The target is an N-acetyltransferase from Pseudoalteromonas.

Target sequence: MNRCPSRGLSLRPIGHKDAPAMFAILSQPLVFRFNDYLPPKTKTEVRSMIQADIELLLKGQGVRFAIIHQHQVIGSCGLYNIAQGCAELGFELHPQHWGKGYMQAAIALLLAEYGRYIDKPLTRIQARVMVENHRSINTLTRAGFKPISAQLYSLALPACALDVAEQLNQAS

Starting binder sequence: MSEELLEEMLTLAKYLLDYDAEEAKKYIEEFLKKREEQGKSNEEDSDDSIIKDFLRFMAEKMQ

Every structure and binding outcome here is predicted by computation, not measured.

Problem: Ser49, in the binder's third helix, has no steady target contact. What happens to predicted binding with S49V?

Solution: It improves, and this variant becomes the reference. Val49 makes no steady contact either, but binder Lys14 gains a backbone hydrogen bond to target Lys17, while binder Tyr15 and Met58 meet target Gly15 and Leu58, respectively. The benefit is presumably indirect.

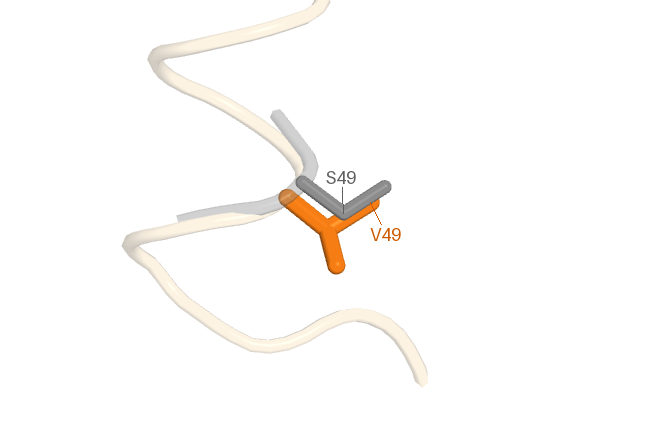
S49V, with no target residue near enough to draw; close-ups show old side chains gray, new ones orange and target residues blue. Here and below, any dashes link polar atoms that lie close in one sampled model; the text counts only contacts that most of the models share.

Problem: Binder Leu16 rests on target Ile54 and Leu57. Binder Arg56 bonds to target Asp119 and the backbone of Leu58, which binder Met62 also touches. Does L16T/R56W/M62W tighten or loosen the modelled complex?

Solution: Neither, roughly, so the reference stays. Thr16 shifts to target Leu58, Trp56 finds no steady partner, and Trp62 covers target Gln51, Ile54 and Leu58. Added packing may offset the lost polar bonds.

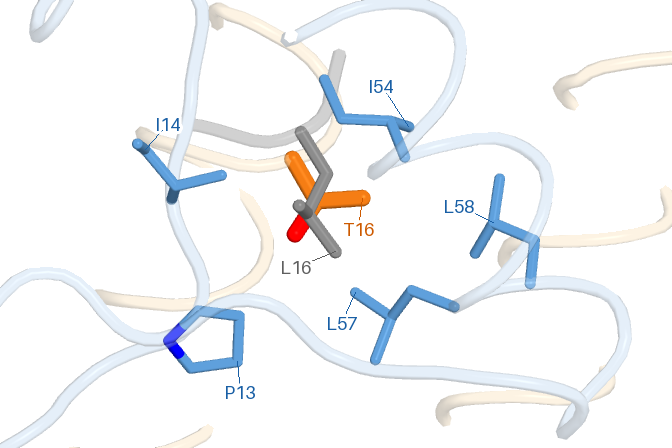
L16T beside target Ile54, Leu57 and Leu58.

Problem: In the binder's first helix, Glu8 bonds to target Arg116 and Tyr117, Leu12 touches target Pro13, and Leu16 touches target Ile54 and Leu57. Is E8W/L12Y/L16V worth synthesizing for tighter binding?

Solution: No, it is predicted to bind far worse, and no reliable complex emerges. Lost charge and added bulk are plausible causes, but the mutations cannot be separated.

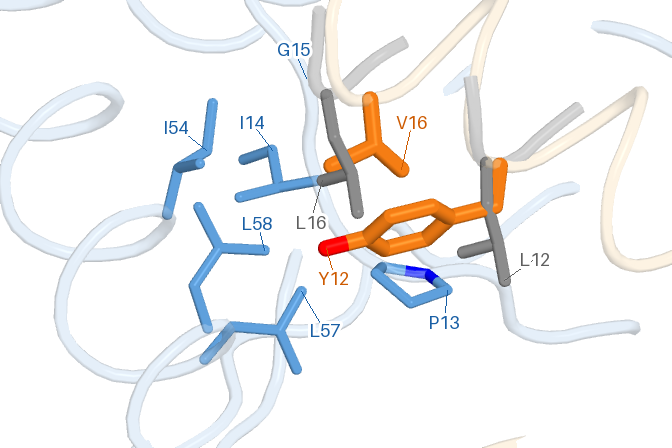
L16V and L12Y near target Pro13, Ile54 and Leu57.

Problem: Binder Leu55 lies against target Tyr117. Does L55R reduce predicted affinity?

Solution: Yes, sharply, leaving no convincing bound arrangement. A long, charged side chain probably suits this largely nonpolar spot poorly.

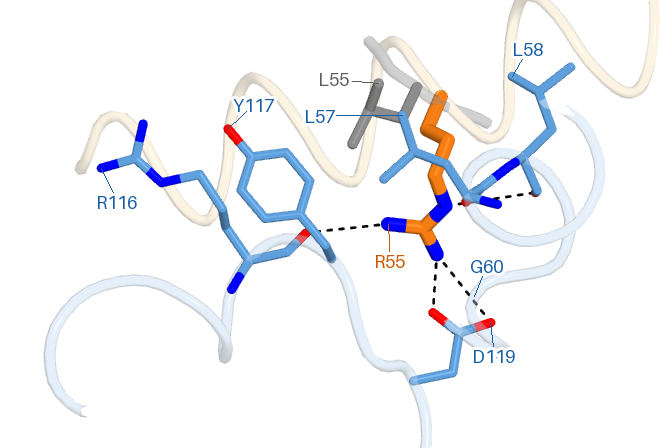
L55R near target Leu57, Leu58 and Tyr117.

Problem: Binder Lys52 touches target Arg116 and hydrogen-bonds to the Gly115 backbone. Binder Leu55 meets target Tyr117, and binder Arg56 holds target Asp119 and the Leu58 backbone. How does predicted binding respond to K52L/L55I/R56K?

Solution: It gets much weaker, and the binder cannot be placed reliably. Leucine cannot supply lysine's hydrogen bond, though any of the three mutations could contribute.

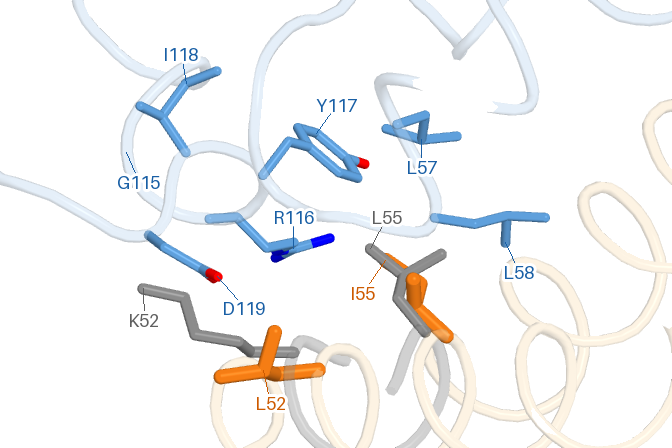
L55I and K52L near target Gly115, Arg116 and Tyr117.

Problem: Return to binder Leu55, against target Tyr117. Does L55E tighten or loosen the modelled complex?

Solution: It loosens it greatly, with no dependable fit. Both charges have now failed here, suggesting that the position needs a hydrophobic side chain.

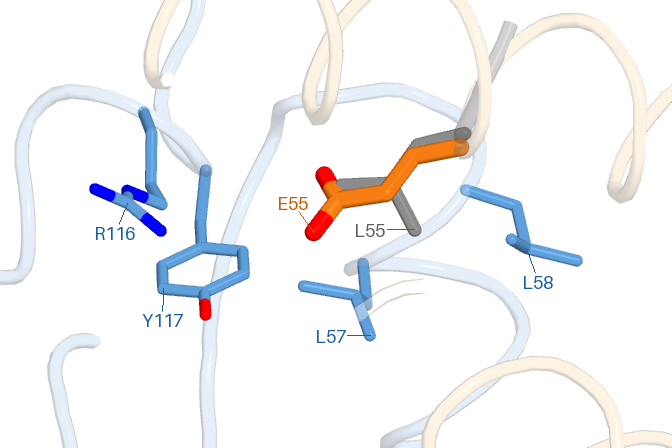
L55E laid onto the reference's pose, near target Leu57, Leu58 and Tyr117.

Problem: Binder Glu8 forms a salt bridge with target Arg116 and a hydrogen bond with Tyr117. Is E8G worth making for tighter binding?

Solution: No, predicted binding is worse. Gly8 holds neither partner, and binder Lys14 and Tyr15 lose backbone bonds to the target, despite some new packing elsewhere. Glutamate likely anchors the first helix, which glycine may also destabilize.

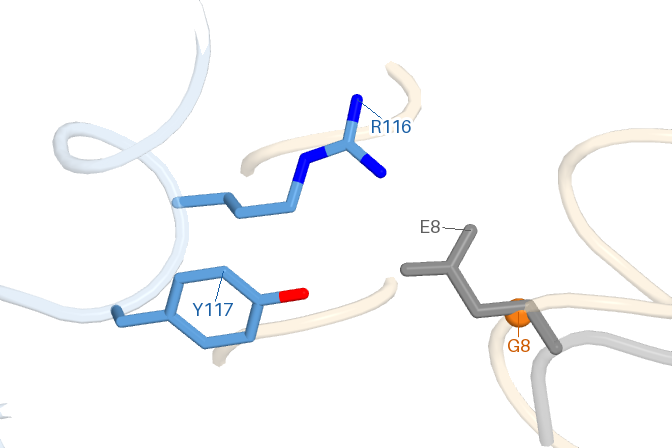
E8G beside target Arg116 and Tyr117.

Problem: Binder Lys14 makes a backbone hydrogen bond to target Lys17, with which binder Asp18, in a loop, forms a salt bridge. Binder Leu16 touches target Ile54 and Leu57. Does K14E/L16I/D18E reduce predicted affinity?

Solution: No, it raises it greatly, and all three carry into the new reference. Glu14 pairs with target Lys17, Glu18 touches target His16 and pairs with Arg47, and Ile16 keeps target Ile54. Binder Leu55 moves from target Tyr117 to Leu57. Better matching of this positively charged patch is a likely reason, though no mutation is tested alone.

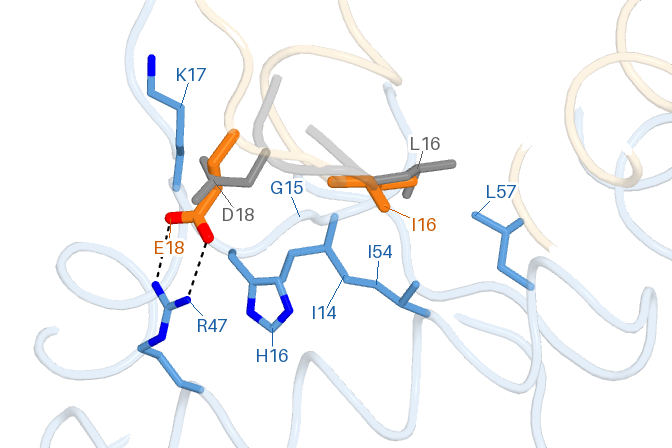
L16I and D18E near target His16, Lys17, Arg47 and Ile54.

Problem: Binder Ile51 leans on target Arg116, binder Ala59 on target Leu58, and binder Lys61 has no steady partner. What happens to predicted binding with I51L/A59L/K61E?

Solution: It weakens drastically, and no trustworthy complex forms. This round alone cannot say which mutation is responsible.

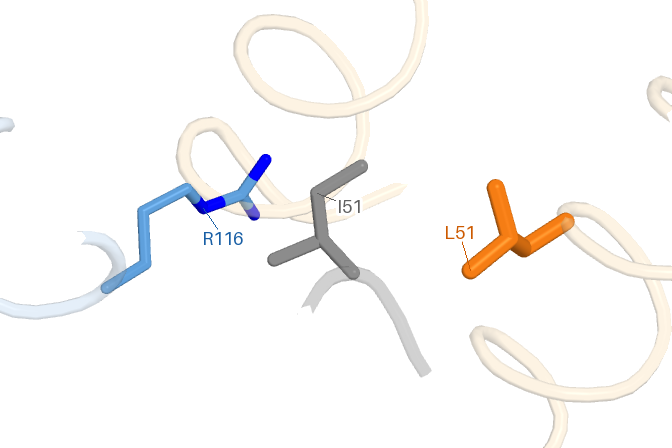
I51L laid onto the reference's pose, beside target Arg116.

Problem: Binder Ala59 sits against target Leu58. Does A59L by itself tighten or loosen the modelled complex?

Solution: It loosens it severely, again without a reliable placement. Leucine probably crowds a gap sized for a methyl group, which could account for the previous round too.

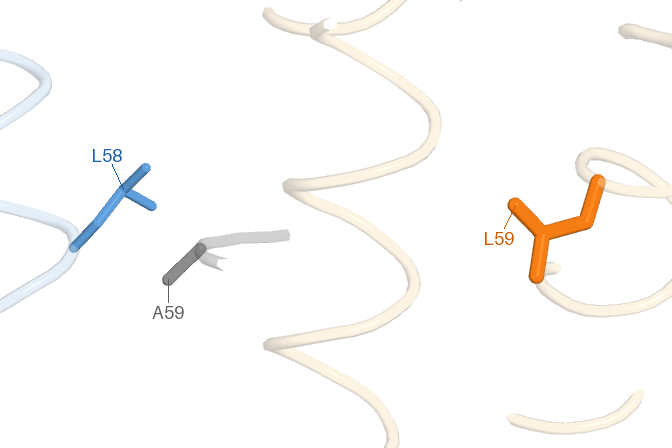
A59L laid onto the reference's pose, beside target Leu58.

Problem: Binder Glu8 bonds to target Arg116 and Tyr117, binder Ile51 touches that arginine, and binder Ala59 meets target Leu58. Does E8D/I51T/A59G merit synthesis for tighter binding?

Solution: No, the prediction is far worse. Thr51 keeps its contact, but Asp8 only grazes target Arg116 and Gly59 hardly reaches target Leu58. Binder Glu14 also loses its salt bridge. The shorter side chains seem to lack reach.

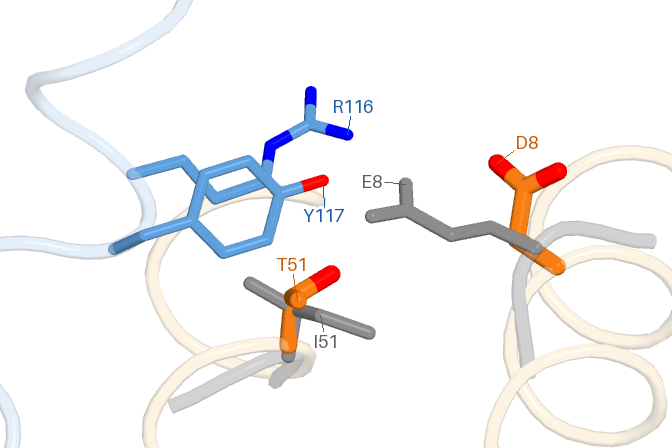
E8D and I51T beside target Arg116 and Tyr117.

Problem: Binder Leu12 touches target Pro13, binder Ile16 touches target Ile54, and binder Asp48 forms a salt bridge with target Arg116. Does L12V/I16M/D48N lower predicted affinity?

Solution: Yes, greatly. Val12 loses its contact, and Asn48 trades the salt bridge for a hydrogen bond. Met16 spreads across target Gly15, Ile54 and Leu57 and takes over binder Tyr15's backbone bond to target His16, while binder Glu14 loses its salt bridge. The first helix may be seated less well.

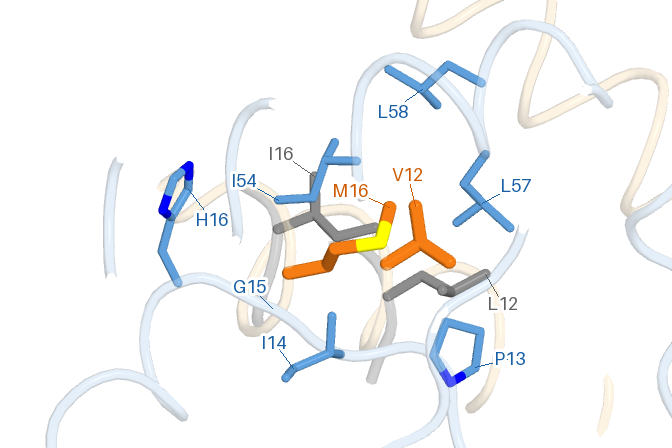
I16M and L12V near target Pro13, His16, Ile54 and Leu57.

Problem: Lys40, in a binder loop, has no steady target contact. What does K40G do to predicted binding?

Solution: It weakens it. Gly40 has no steady partner either, so contacts do not explain the result; extra loop flexibility is one possibility.

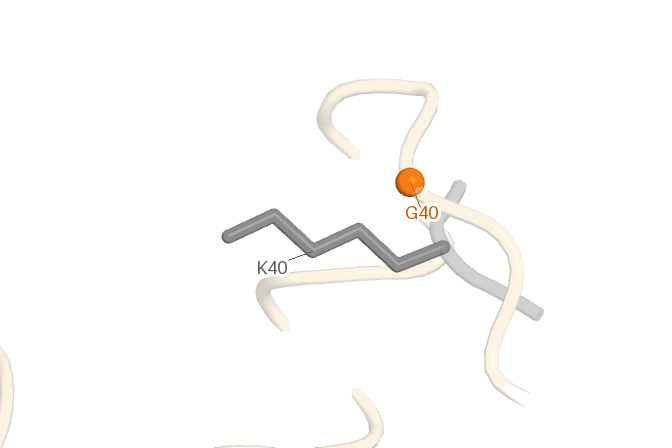
K40G, with no target residue near enough to draw.

Problem: Binder Thr11 just brushes target Arg12. Does T11S tighten or loosen the modelled complex?

Solution: It loosens it greatly. Ser11 has no steady contact, binder Glu14 and Glu18 lose their salt bridges, and binder Tyr15 leaves target Asp18. Threonine's methyl group may help position this whole stretch.

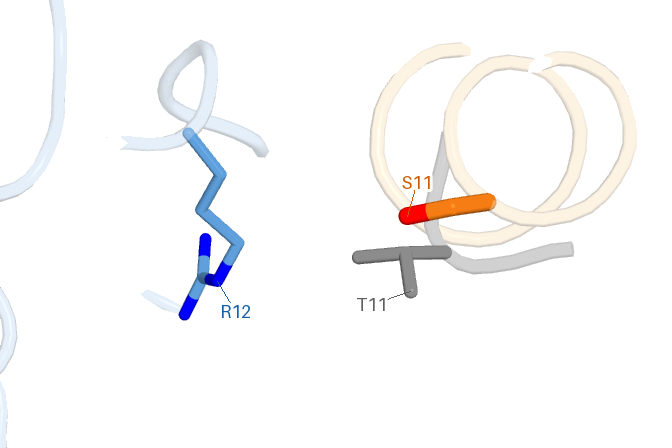
T11S beside target Arg12.

Problem: Binder Tyr15 lies against target Arg12, Lys17 and Asp18, with a backbone bond to His16. Binder Ile16 and Ile51 touch target Ile54 and Arg116, respectively. Is Y15E/I16H/I51W worth synthesizing for tighter binding?

Solution: No, it is expected to bind far worse, with no credible complex. Losing the tyrosine ring, adding polarity at 16 or adding bulk at 51 could each be responsible.

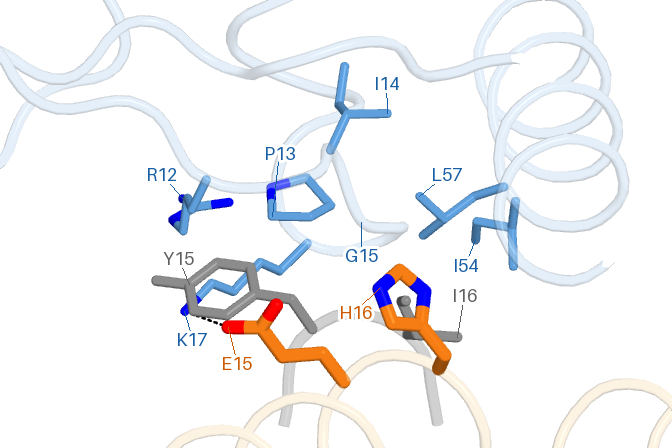
Y15E and I16H near target Arg12, Lys17 and Ile54.

Problem: Binder Glu8 holds target Arg116 and Tyr117, binder Tyr15 spans target Arg12, Lys17 and Asp18, and binder Leu55 touches target Leu57 and Leu58. Does E8W/Y15D/L55M reduce predicted affinity?

Solution: Yes, sharply. Trp8 contacts target Tyr117 but loses the salt bridge, Asp15 retains only the backbone bond to target His16, and Met55 meets target Leu57 and Tyr117. The lost charge pair and ring packing probably outweigh the gains.

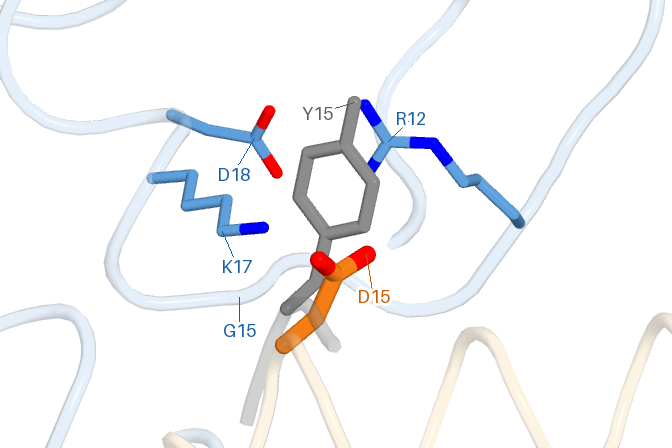
Y15D near target Arg12, Lys17 and Asp18.

Problem: Binder Lys52 lies along target Arg116. What happens to predicted binding with K52I?

Solution: It gets much weaker, and no reliable fit is found. This target loop offers polar backbone groups and Asp119, which likely suit a flexible lysine better than a branched hydrophobe.

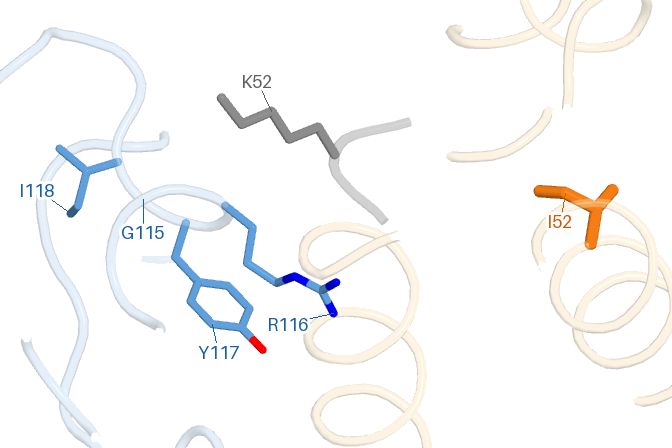
K52I laid onto the reference's pose, near target Gly115, Arg116 and Ile118.

Problem: Binder Leu12 touches target Pro13. Binder Asp48 and Ile51 both touch target Arg116, the aspartate through a salt bridge. Does L12M/D48N/I51L tighten or loosen the modelled complex?

Solution: It tightens it, giving a new reference. Met12 and Asn48 only skim their partners, but Leu51 reaches both target Arg116 and Tyr117. Binder Lys52 trades its packing for a salt bridge with target Asp119, and binder Met58 regains target Leu58. These gains may explain the result, though no single mutation can be credited.

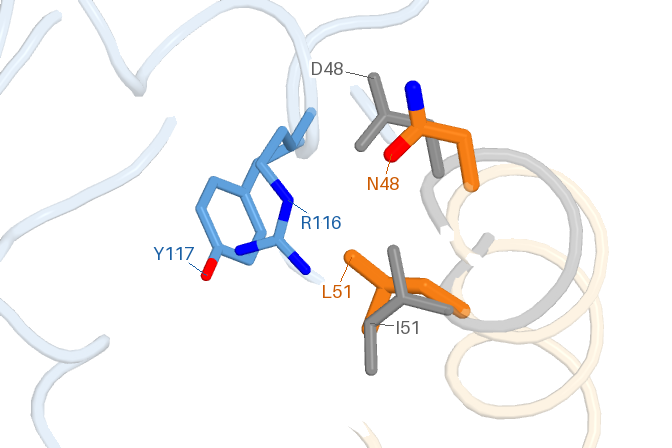
I51L and D48N beside target Arg116 and Tyr117.

This variant is the best overall, with a confidently modelled interface and far better predicted binding than the start. It carries L12M/K14E/L16I/D18E/D48N/S49V/I51L.

Final binder sequence: MSEELLEEMLTMAEYILEYDAEEAKKYIEEFLKKREEQGKSNEEDSDNVILKDFLRFMAEKMQ

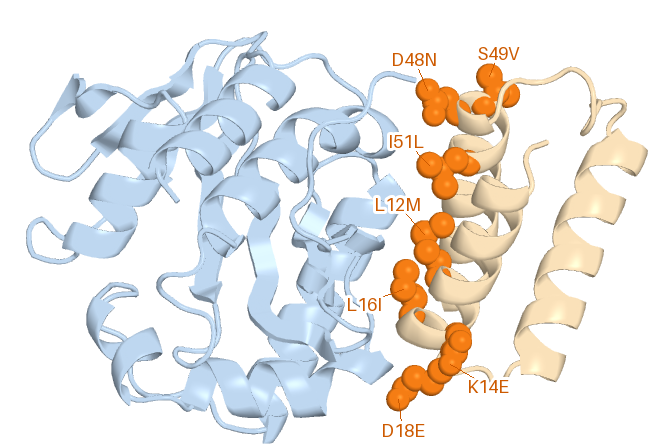
The final complex, with the target pale blue, the binder pale orange and side chains that differ from the start as orange spheres.

What does this target want? Along the binder's first helix and the following loop, the predictions favor glutamates at 8, 14 and 18, facing target Arg116, Lys17 and Arg47, respectively. They also favor keeping Thr11 and Tyr15 near target Arg12, and a hydrophobe such as Ile16 against target Ile54.

In the third helix, they favor Val49, Leu51 against target Arg116 and Tyr117, and Lys52 near target Asp119. Binder Leu55, Met58, the small Ala59 and Met62 form a nonpolar face around target Leu58. The salt bridge at binder position 48 appears dispensable.

The predictions argue against charge at binder position 55, leucine at 59, isoleucine at 52, serine at 11, and glycine at 8 or 40.